Fitting a minibinder to a betaproteobacterial lipoprotein

How can a protein grip a surface that offers so few large side chains? This site, on a lipoprotein from Betaproteobacteria, is mostly helical and rich in alanine and glycine, with bulkier and more polar residues scattered among them. A binder has to follow that relief while compensating for the water it displaces. All structures and binding outcomes here are computed predictions, and none is measured in an experiment.

Target sequence: MRKITFGSTAVAAALLLAGCNNMGSMPNTDGLMAAGASAYQAATLSDADIVQMSDAACKQSDAESKVAAPKSKYATRLTRVMKGFGDMDLNGNKIDYKVYLTKDVNAWAMGNGCVRVYSGLMDMMNDDELRAVIGHEMGHVALGHSKKAMQTAYGVSAARNAAAAAGGSAVAALSASQLGDLTEKFINAQFSQSQETAADDYSFDLLTEKKMNRKGLVTAFQKLAKLDGGKSDMFSSHPSSPDRAARMEARLKNGK

Starting minibinder, 91 residues: SHLTPEERRKEEDRMELFLKYFKALHEITQLSKELKAEGKIDQLMARAKPIIDRFENQVKERLPKNEEIMELLPIFVDVLEAYTREIAADN

In silico complex, binder last:
Amino acid sequence: MRKITFGSTAVAAALLLAGCNNMGSMPNTDGLMAAGASAYQAATLSDADIVQMSDAACKQSDAESKVAAPKSKYATRLTRVMKGFGDMDLNGNKIDYKVYLTKDVNAWAMGNGCVRVYSGLMDMMNDDELRAVIGHEMGHVALGHSKKAMQTAYGVSAARNAAAAAGGSAVAALSASQLGDLTEKFINAQFSQSQETAADDYSFDLLTEKKMNRKGLVTAFQKLAKLDGGKSDMFSSHPSSPDRAARMEARLKNGK
Amino acid sequence: SHLTPEERRKEEDRMELFLKYFKALHEITQLSKELKAEGKIDQLMARAKPIIDRFENQVKERLPKNEEIMELLPIFVDVLEAYTREIAADN
């Protein structure tokens, strides 16, 4: 006997009896159930769901971007930069990295191991600084921040479109326009200051483990702190802080 | 089929979470419409914060022993915050 069916009926009944009077002019019952279901579904996405959504979102982003050719100057440089990390993965997923040709300054990583670096960022960074920034982005994946961002993006997209996926694959329920919206929400997601601090420490520790030049983390943050919010999508997602560079410099002086 | 008393309580707790979440979502949406009509949409994030905080605190106060709900709650809060930012940026 499946218990889920009776439980769903009891939840719907309690909703009708307990909550509607407190809202004043309530939307209809269908809107209420859709809103609750979308947030619940977002909050209960499995790691496999996150990987599947990340695969689709990264593919969509690549299709909407000018991807640097594999033998181009930017792609060859990124390959050299990434060799310093060796054969590492991101949460058991192979790292798949590409360059987007744009003057915008940004980079991001998704829970499936998809790493994207914008040529505008590459133009302002040396290789040590680029490794530090990429390490920071990979830190968001390793620490579960990117999973939370994808869950939030999914929940908001579903809430705004009044759509809730039925049971089964969350990706299969998304139209192409909804997937594009999800992708944009993820890429523009804003991390908290505590998440930024944790990702900075992750990058520092990773650079230490891989015997890379950790000074690049300090100088990368100093460069990013000089950008205004109008020139960098990274300011939208990763608000710069003058003390980030000082905190990393203090760690560098302490040796570990 | 029969739910045990524990299973029924868990379903009622999920419904209570949904009701509180929807109430917060509705209040933020109505607040956005009011602020937009007054040309004050830039105040939405600051004015929505008490609504989101109230939602979070009410769930913590009402359902503190429900481990499933406490684990889900941060995502519900994140969705409300991100939703608020997006509707503040609308047209």

Each candidate is made from the best design so far and compared with it. Mutations are always in the binder.

Q: Is E68F predicted to leave the target more firmly bound than the starting design does?

A: No, about as firmly. The start has no reliable modelled pose, so the contacts of its Glu68, in helix 3, are unknown. Phe68 rests against target Tyr40, but this aromatic contact brings no evident benefit, and the mutation is not kept.

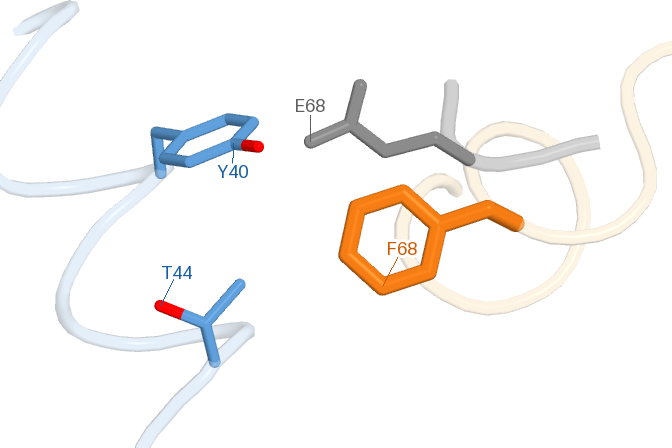
E68F beside target Tyr40 and Thr44, with the old side chain gray, the new one orange and target residues blue. Each close-up shows one of several predicted models, with close polar atoms joined by dashes; some don't hold up in repeat predictions, and the text doesn't count them.

Q: Does V79I reduce predicted binding?

A: No, it increases it greatly. Where the Val79 design cannot be placed with confidence, Ile79 in helix 3 nestles against target Ala39, Thr152, Gly155 and Val156. Isoleucine keeps valine's branching and adds a carbon, which probably fills space left by the small alanine and glycine. V79I is carried forward.

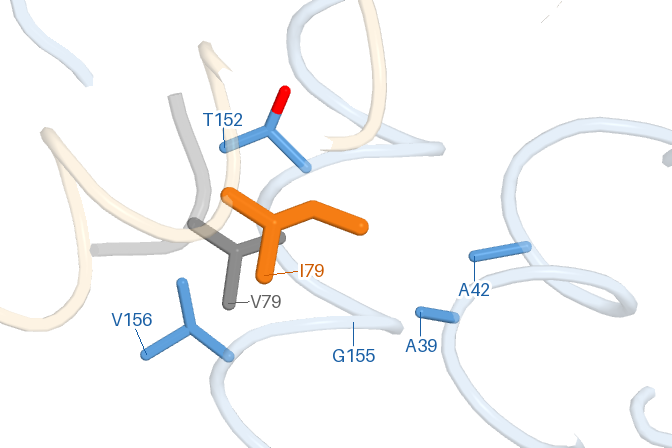
V79I among target Ala39, Ala42, Thr152, Gly155 and Val156.

Q: Up, down or flat: computed binding after E68D?

A: Sharply down. In the best design so far, Glu68 both hydrogen-bonds to target Tyr40 and lies against it. With Asp68, no dependable pose remains. The charge is unchanged, so reach is the likely issue: glutamate and the earlier phenylalanine both extend to the tyrosine, while aspartate may fall short. Glu68 stays.

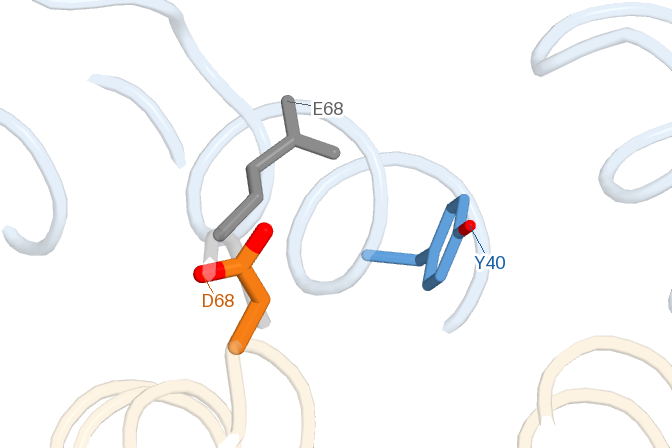
E68D next to target Tyr40.

Q: Is the Y21S candidate likely to gain or lose affinity?

A: It is predicted to lose a great deal. Tyr21, in binder helix 1, covers target Ala35 and Ala39, whereas the serine candidate has no well-defined placement. Serine retains a hydroxyl but lacks the ring, suggesting that these alanines call for a broad packing surface. Tyr21 is retained.

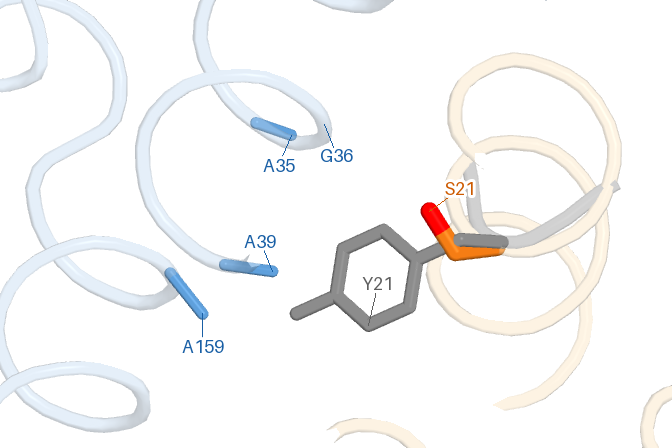
Y21S laid onto the earlier design's pose, with target Ala35, Gly36, Ala39 and Ala159.

Q: If F76T is the only difference from the best design so far, does modelled binding remain the same?

A: No, it falls steeply. Phe76 in helix 3 sits against target Ala39, Tyr40 and Ala43, and with Thr76 the pose becomes uncertain. A small, partly polar side chain probably cannot span this patch. The mutation is dropped.

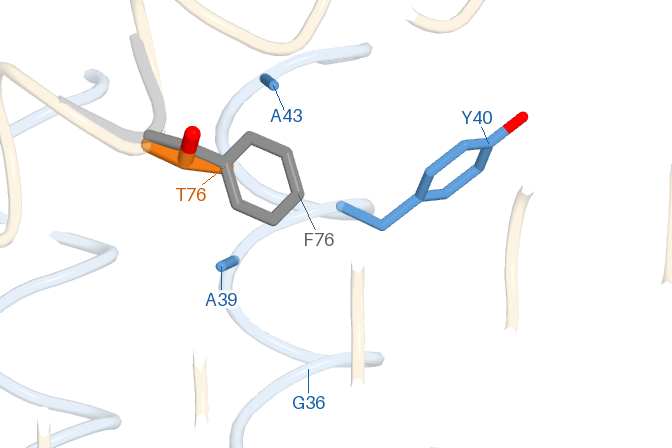
F76T laid onto the earlier design's pose, with target Gly36, Ala39, Tyr40 and Ala43.

Q: Does R14K loosen the binder's predicted hold on the target?

A: No, the hold becomes firmer. Arg14 and Lys14, in helix 1, both lean on target Tyr40, while binder Glu68 loses its packing against that ring in the new design. Lysine keeps the positive charge with a smaller tip, but the contacts do not explain the gain. R14K is carried forward with V79I.

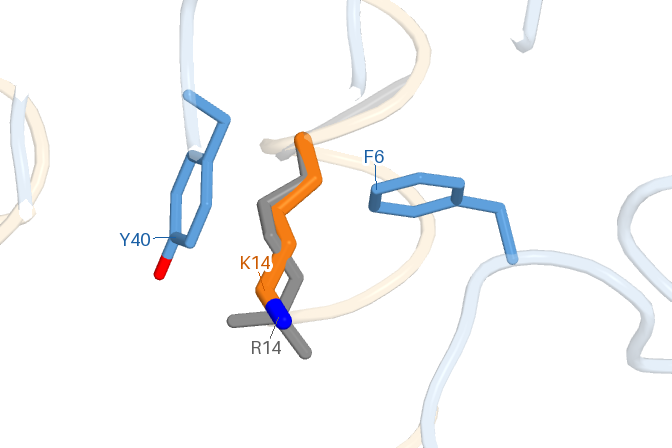
R14K near target Phe6 and Tyr40, with the old binder laid onto the new pose.

Q: Is D90K expected to leave the target more firmly bound than the best design so far does?

A: No, far less firmly. Asp90 in helix 3 forms a salt bridge with target Arg160, whereas Lys90 puts a positive charge beside it. The binder shifts, separating its Ile79 from target Val156 and its Tyr83 from target Ala159 and Arg160. Losing the ion pair, perhaps compounded by repulsion, plausibly disturbs the nearby packing. Asp90 stays.

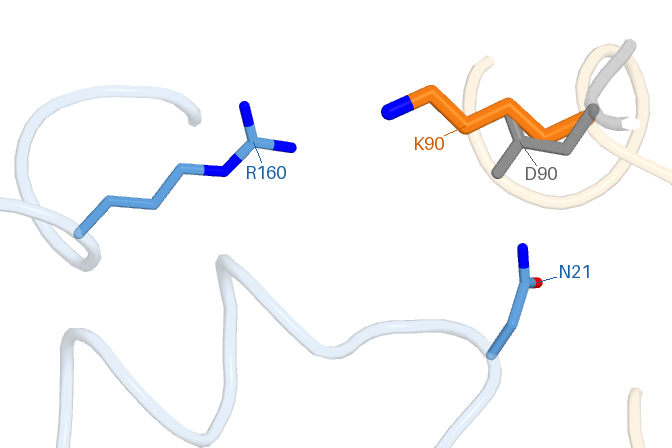
D90K with target Asn21 and Arg160.

Q: Does H26I reduce computed binding?

A: Yes, by a wide margin. His26 in helix 1 only grazes target Ser25, and Ile26 only grazes target Ala166. Elsewhere, packing disappears between binder Phe22 and target Met26, and between binder Glu86 and target Lys185. The faint local contacts do not explain so large a loss, which may be indirect. His26 is kept.

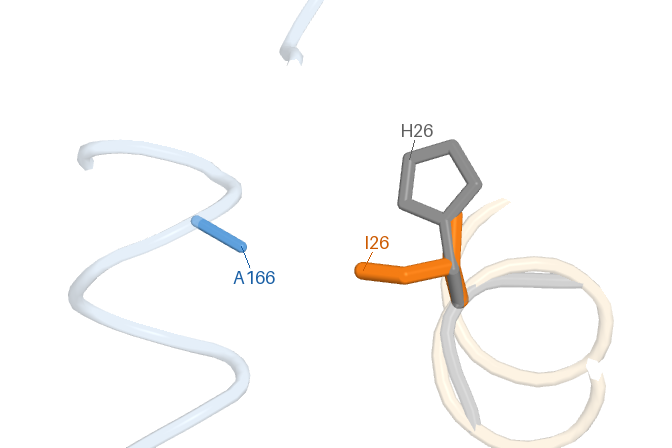
H26I near target Ala166, with the old binder laid onto the new pose.

Q: Up, down or flat: predicted binding after D90Y?

A: Far down. The salt bridge from Asp90 to target Arg160 is gone, Tyr90 finds no lasting partner, and the pose moves. Since a neutral replacement fares badly as well as a positive one, the negative charge itself appears valuable. The mutation is not kept.

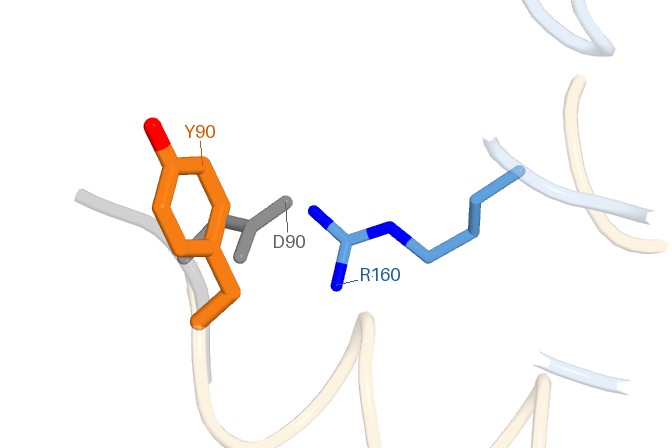
D90Y beside target Arg160.

Q: Is the H26Y candidate likely to gain or lose affinity?

A: It is expected to lose affinity. In place of histidine's light touch on target Ser25, Tyr26 hydrogen-bonds to the backbone of target Met23 and presses against Met23, Met26 and Pro27. However, the pose changes, and binder Phe22 parts from target Met26, as it does with H26I. Both replacements may unsettle neighbouring packing, at a cost that new contacts do not repay. His26 remains.

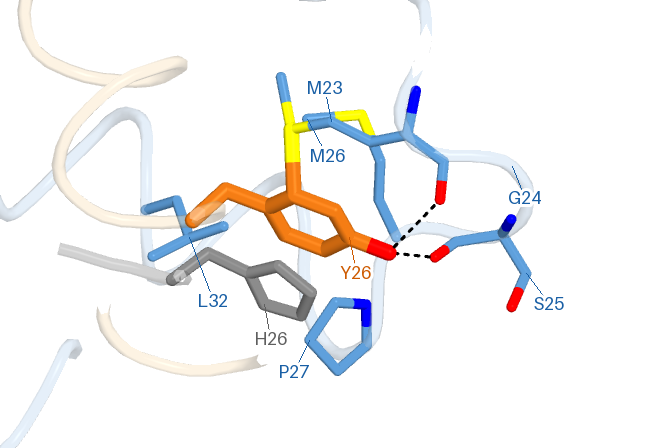
H26Y among target Met23, Gly24, Ser25, Met26, Pro27 and Leu32.

Q: With R85E as the only change, does modelled binding remain the same?

A: No, it decreases greatly. Arg85 in helix 3 hydrogen-bonds to Gln190 in a target loop, while Glu85 makes no consistent contact. The binder moves, and its Glu86 no longer rests on target Lys185. Glutamate is shorter and cannot donate hydrogen bonds as arginine does, which may account for the loss. Arg85 stays.

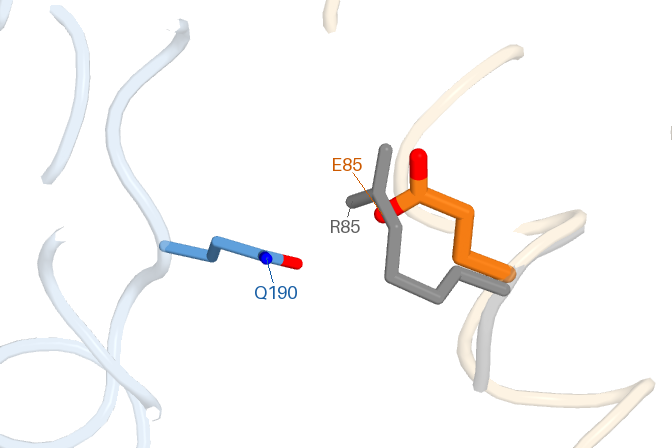
R85E beside target Gln190.

Q: Does E11L reduce how well the binder is predicted to hold the target?

A: Yes, the hold weakens. Glu11 in helix 1 merely brushes target Phe6, and Leu11 has no stable contact. The pose shifts, with binder Phe22 losing its packing on target Met26 and binder Glu86 its packing on target Lys185. Why this follows is unclear from the contacts. Glu11 is retained.

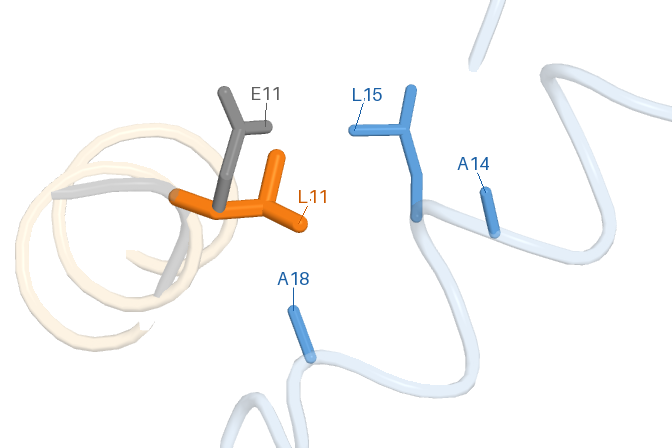
E11L near target Ala14, Leu15 and Ala18, with the old binder laid onto the new pose.

Q: Is F18K predicted to leave the target more firmly bound?

A: No, much less firmly. Phe18 in helix 1 lies across target Met33, Gly36, Ala37 and Tyr40, and the lysine candidate cannot be placed reliably. Glycine and alanine probably leave a shallow hollow that suits a flat ring and gives a charged side chain nothing to pair with. Phe18 stays.

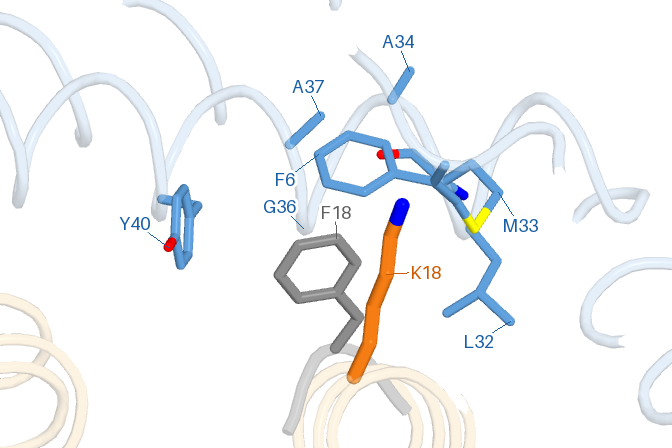
F18K laid onto the earlier design's pose, with target residues including Met33, Gly36, Ala37 and Tyr40.

Q: Does F76L reduce modelled binding?

A: Yes, severely. Phe76 reaches target Ala39, Tyr40 and Ala43, but Leu76 keeps only Ala43. As the pose shifts, binder Leu19, Tyr21 and Phe22 lose their packing on target Leu32, Ala35 and Pro27, respectively. Taken with F76T, this suggests that hydrophobicity is insufficient without the ring's size and shape. Phe76 is kept.

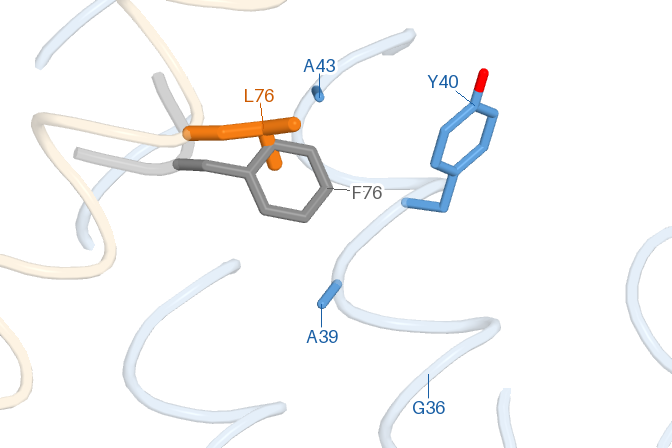
F76L with target Gly36, Ala39, Tyr40 and Ala43.

Q: Up, down or flat: computed binding after F22G?

A: Up. Phe22 in helix 1 contacts target Met26, Pro27, Leu32 and Ala35, whereas Gly22 scarcely reaches the latter two. The binder repositions, and its Leu19 gains packing against target Met33. Glycine usually destabilizes a helix, but removing the ring may let this one settle more favorably on the target. F22G is carried forward.

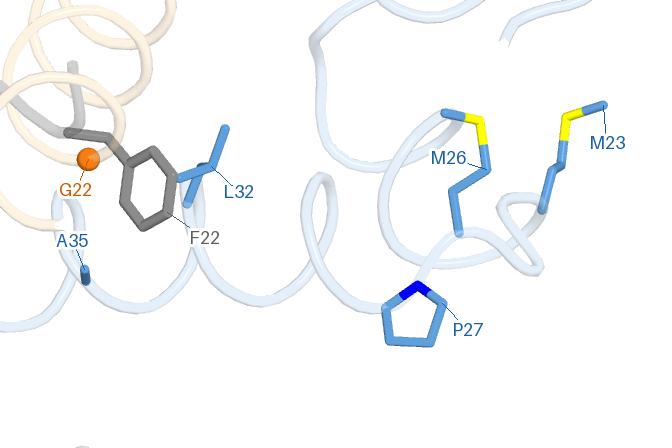
F22G among target Met23, Met26, Pro27, Leu32 and Ala35.

The best design overall is R14K + F22G + V79I. It has a confidently modelled interface and is predicted to bind far better than the start.

Its sequence: SHLTPEERRKEEDKMELFLKYGKALHEITQLSKELKAEGKIDQLMARAKPIIDRFENQVKERLPKNEEIMELLPIFVDILEAYTREIAADN

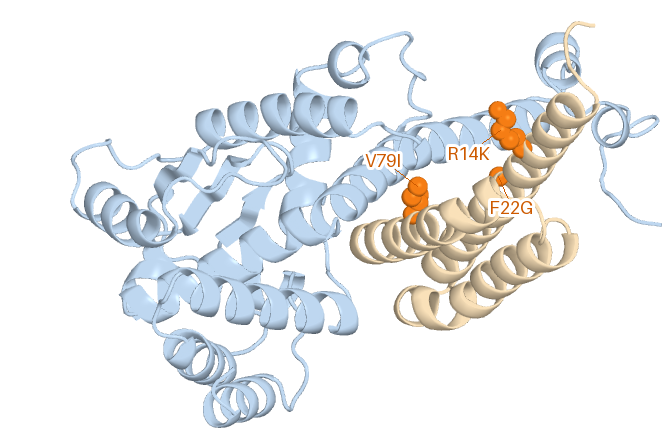
The whole final complex, with the target pale blue, the binder pale orange and the side chains that differ from the start as orange spheres.

The predictions favor a binder that lays large nonpolar surfaces from helices 1 and 3 over the target's small helical residues. Binder Phe18, Tyr21 and Phe76 supply rings along the target stretch from Met33 to Ala43, and binder Ile79 bridges target Ala39 and the patch around Gly155. Binder Met15, Leu19, Leu25, Leu72, Ile75 and Tyr83 extend this packing, though none is varied here. Bulk is not favored everywhere, since glycine outranks phenylalanine at binder position 22.

Around that core, the predictions favor binder Lys14 and Glu68 beside target Tyr40, and acidic side chains facing the target's positive charges: binder Asp90 pairs with target Arg160, and binder Glu86 with target Arg160 and Lys185. They also favor keeping binder Glu11, His26 and Arg85, although these make no firm contact in the final model. They disfavor replacing the core rings with smaller or charged side chains, shortening Glu68, and removing the negative charge opposite target Arg160.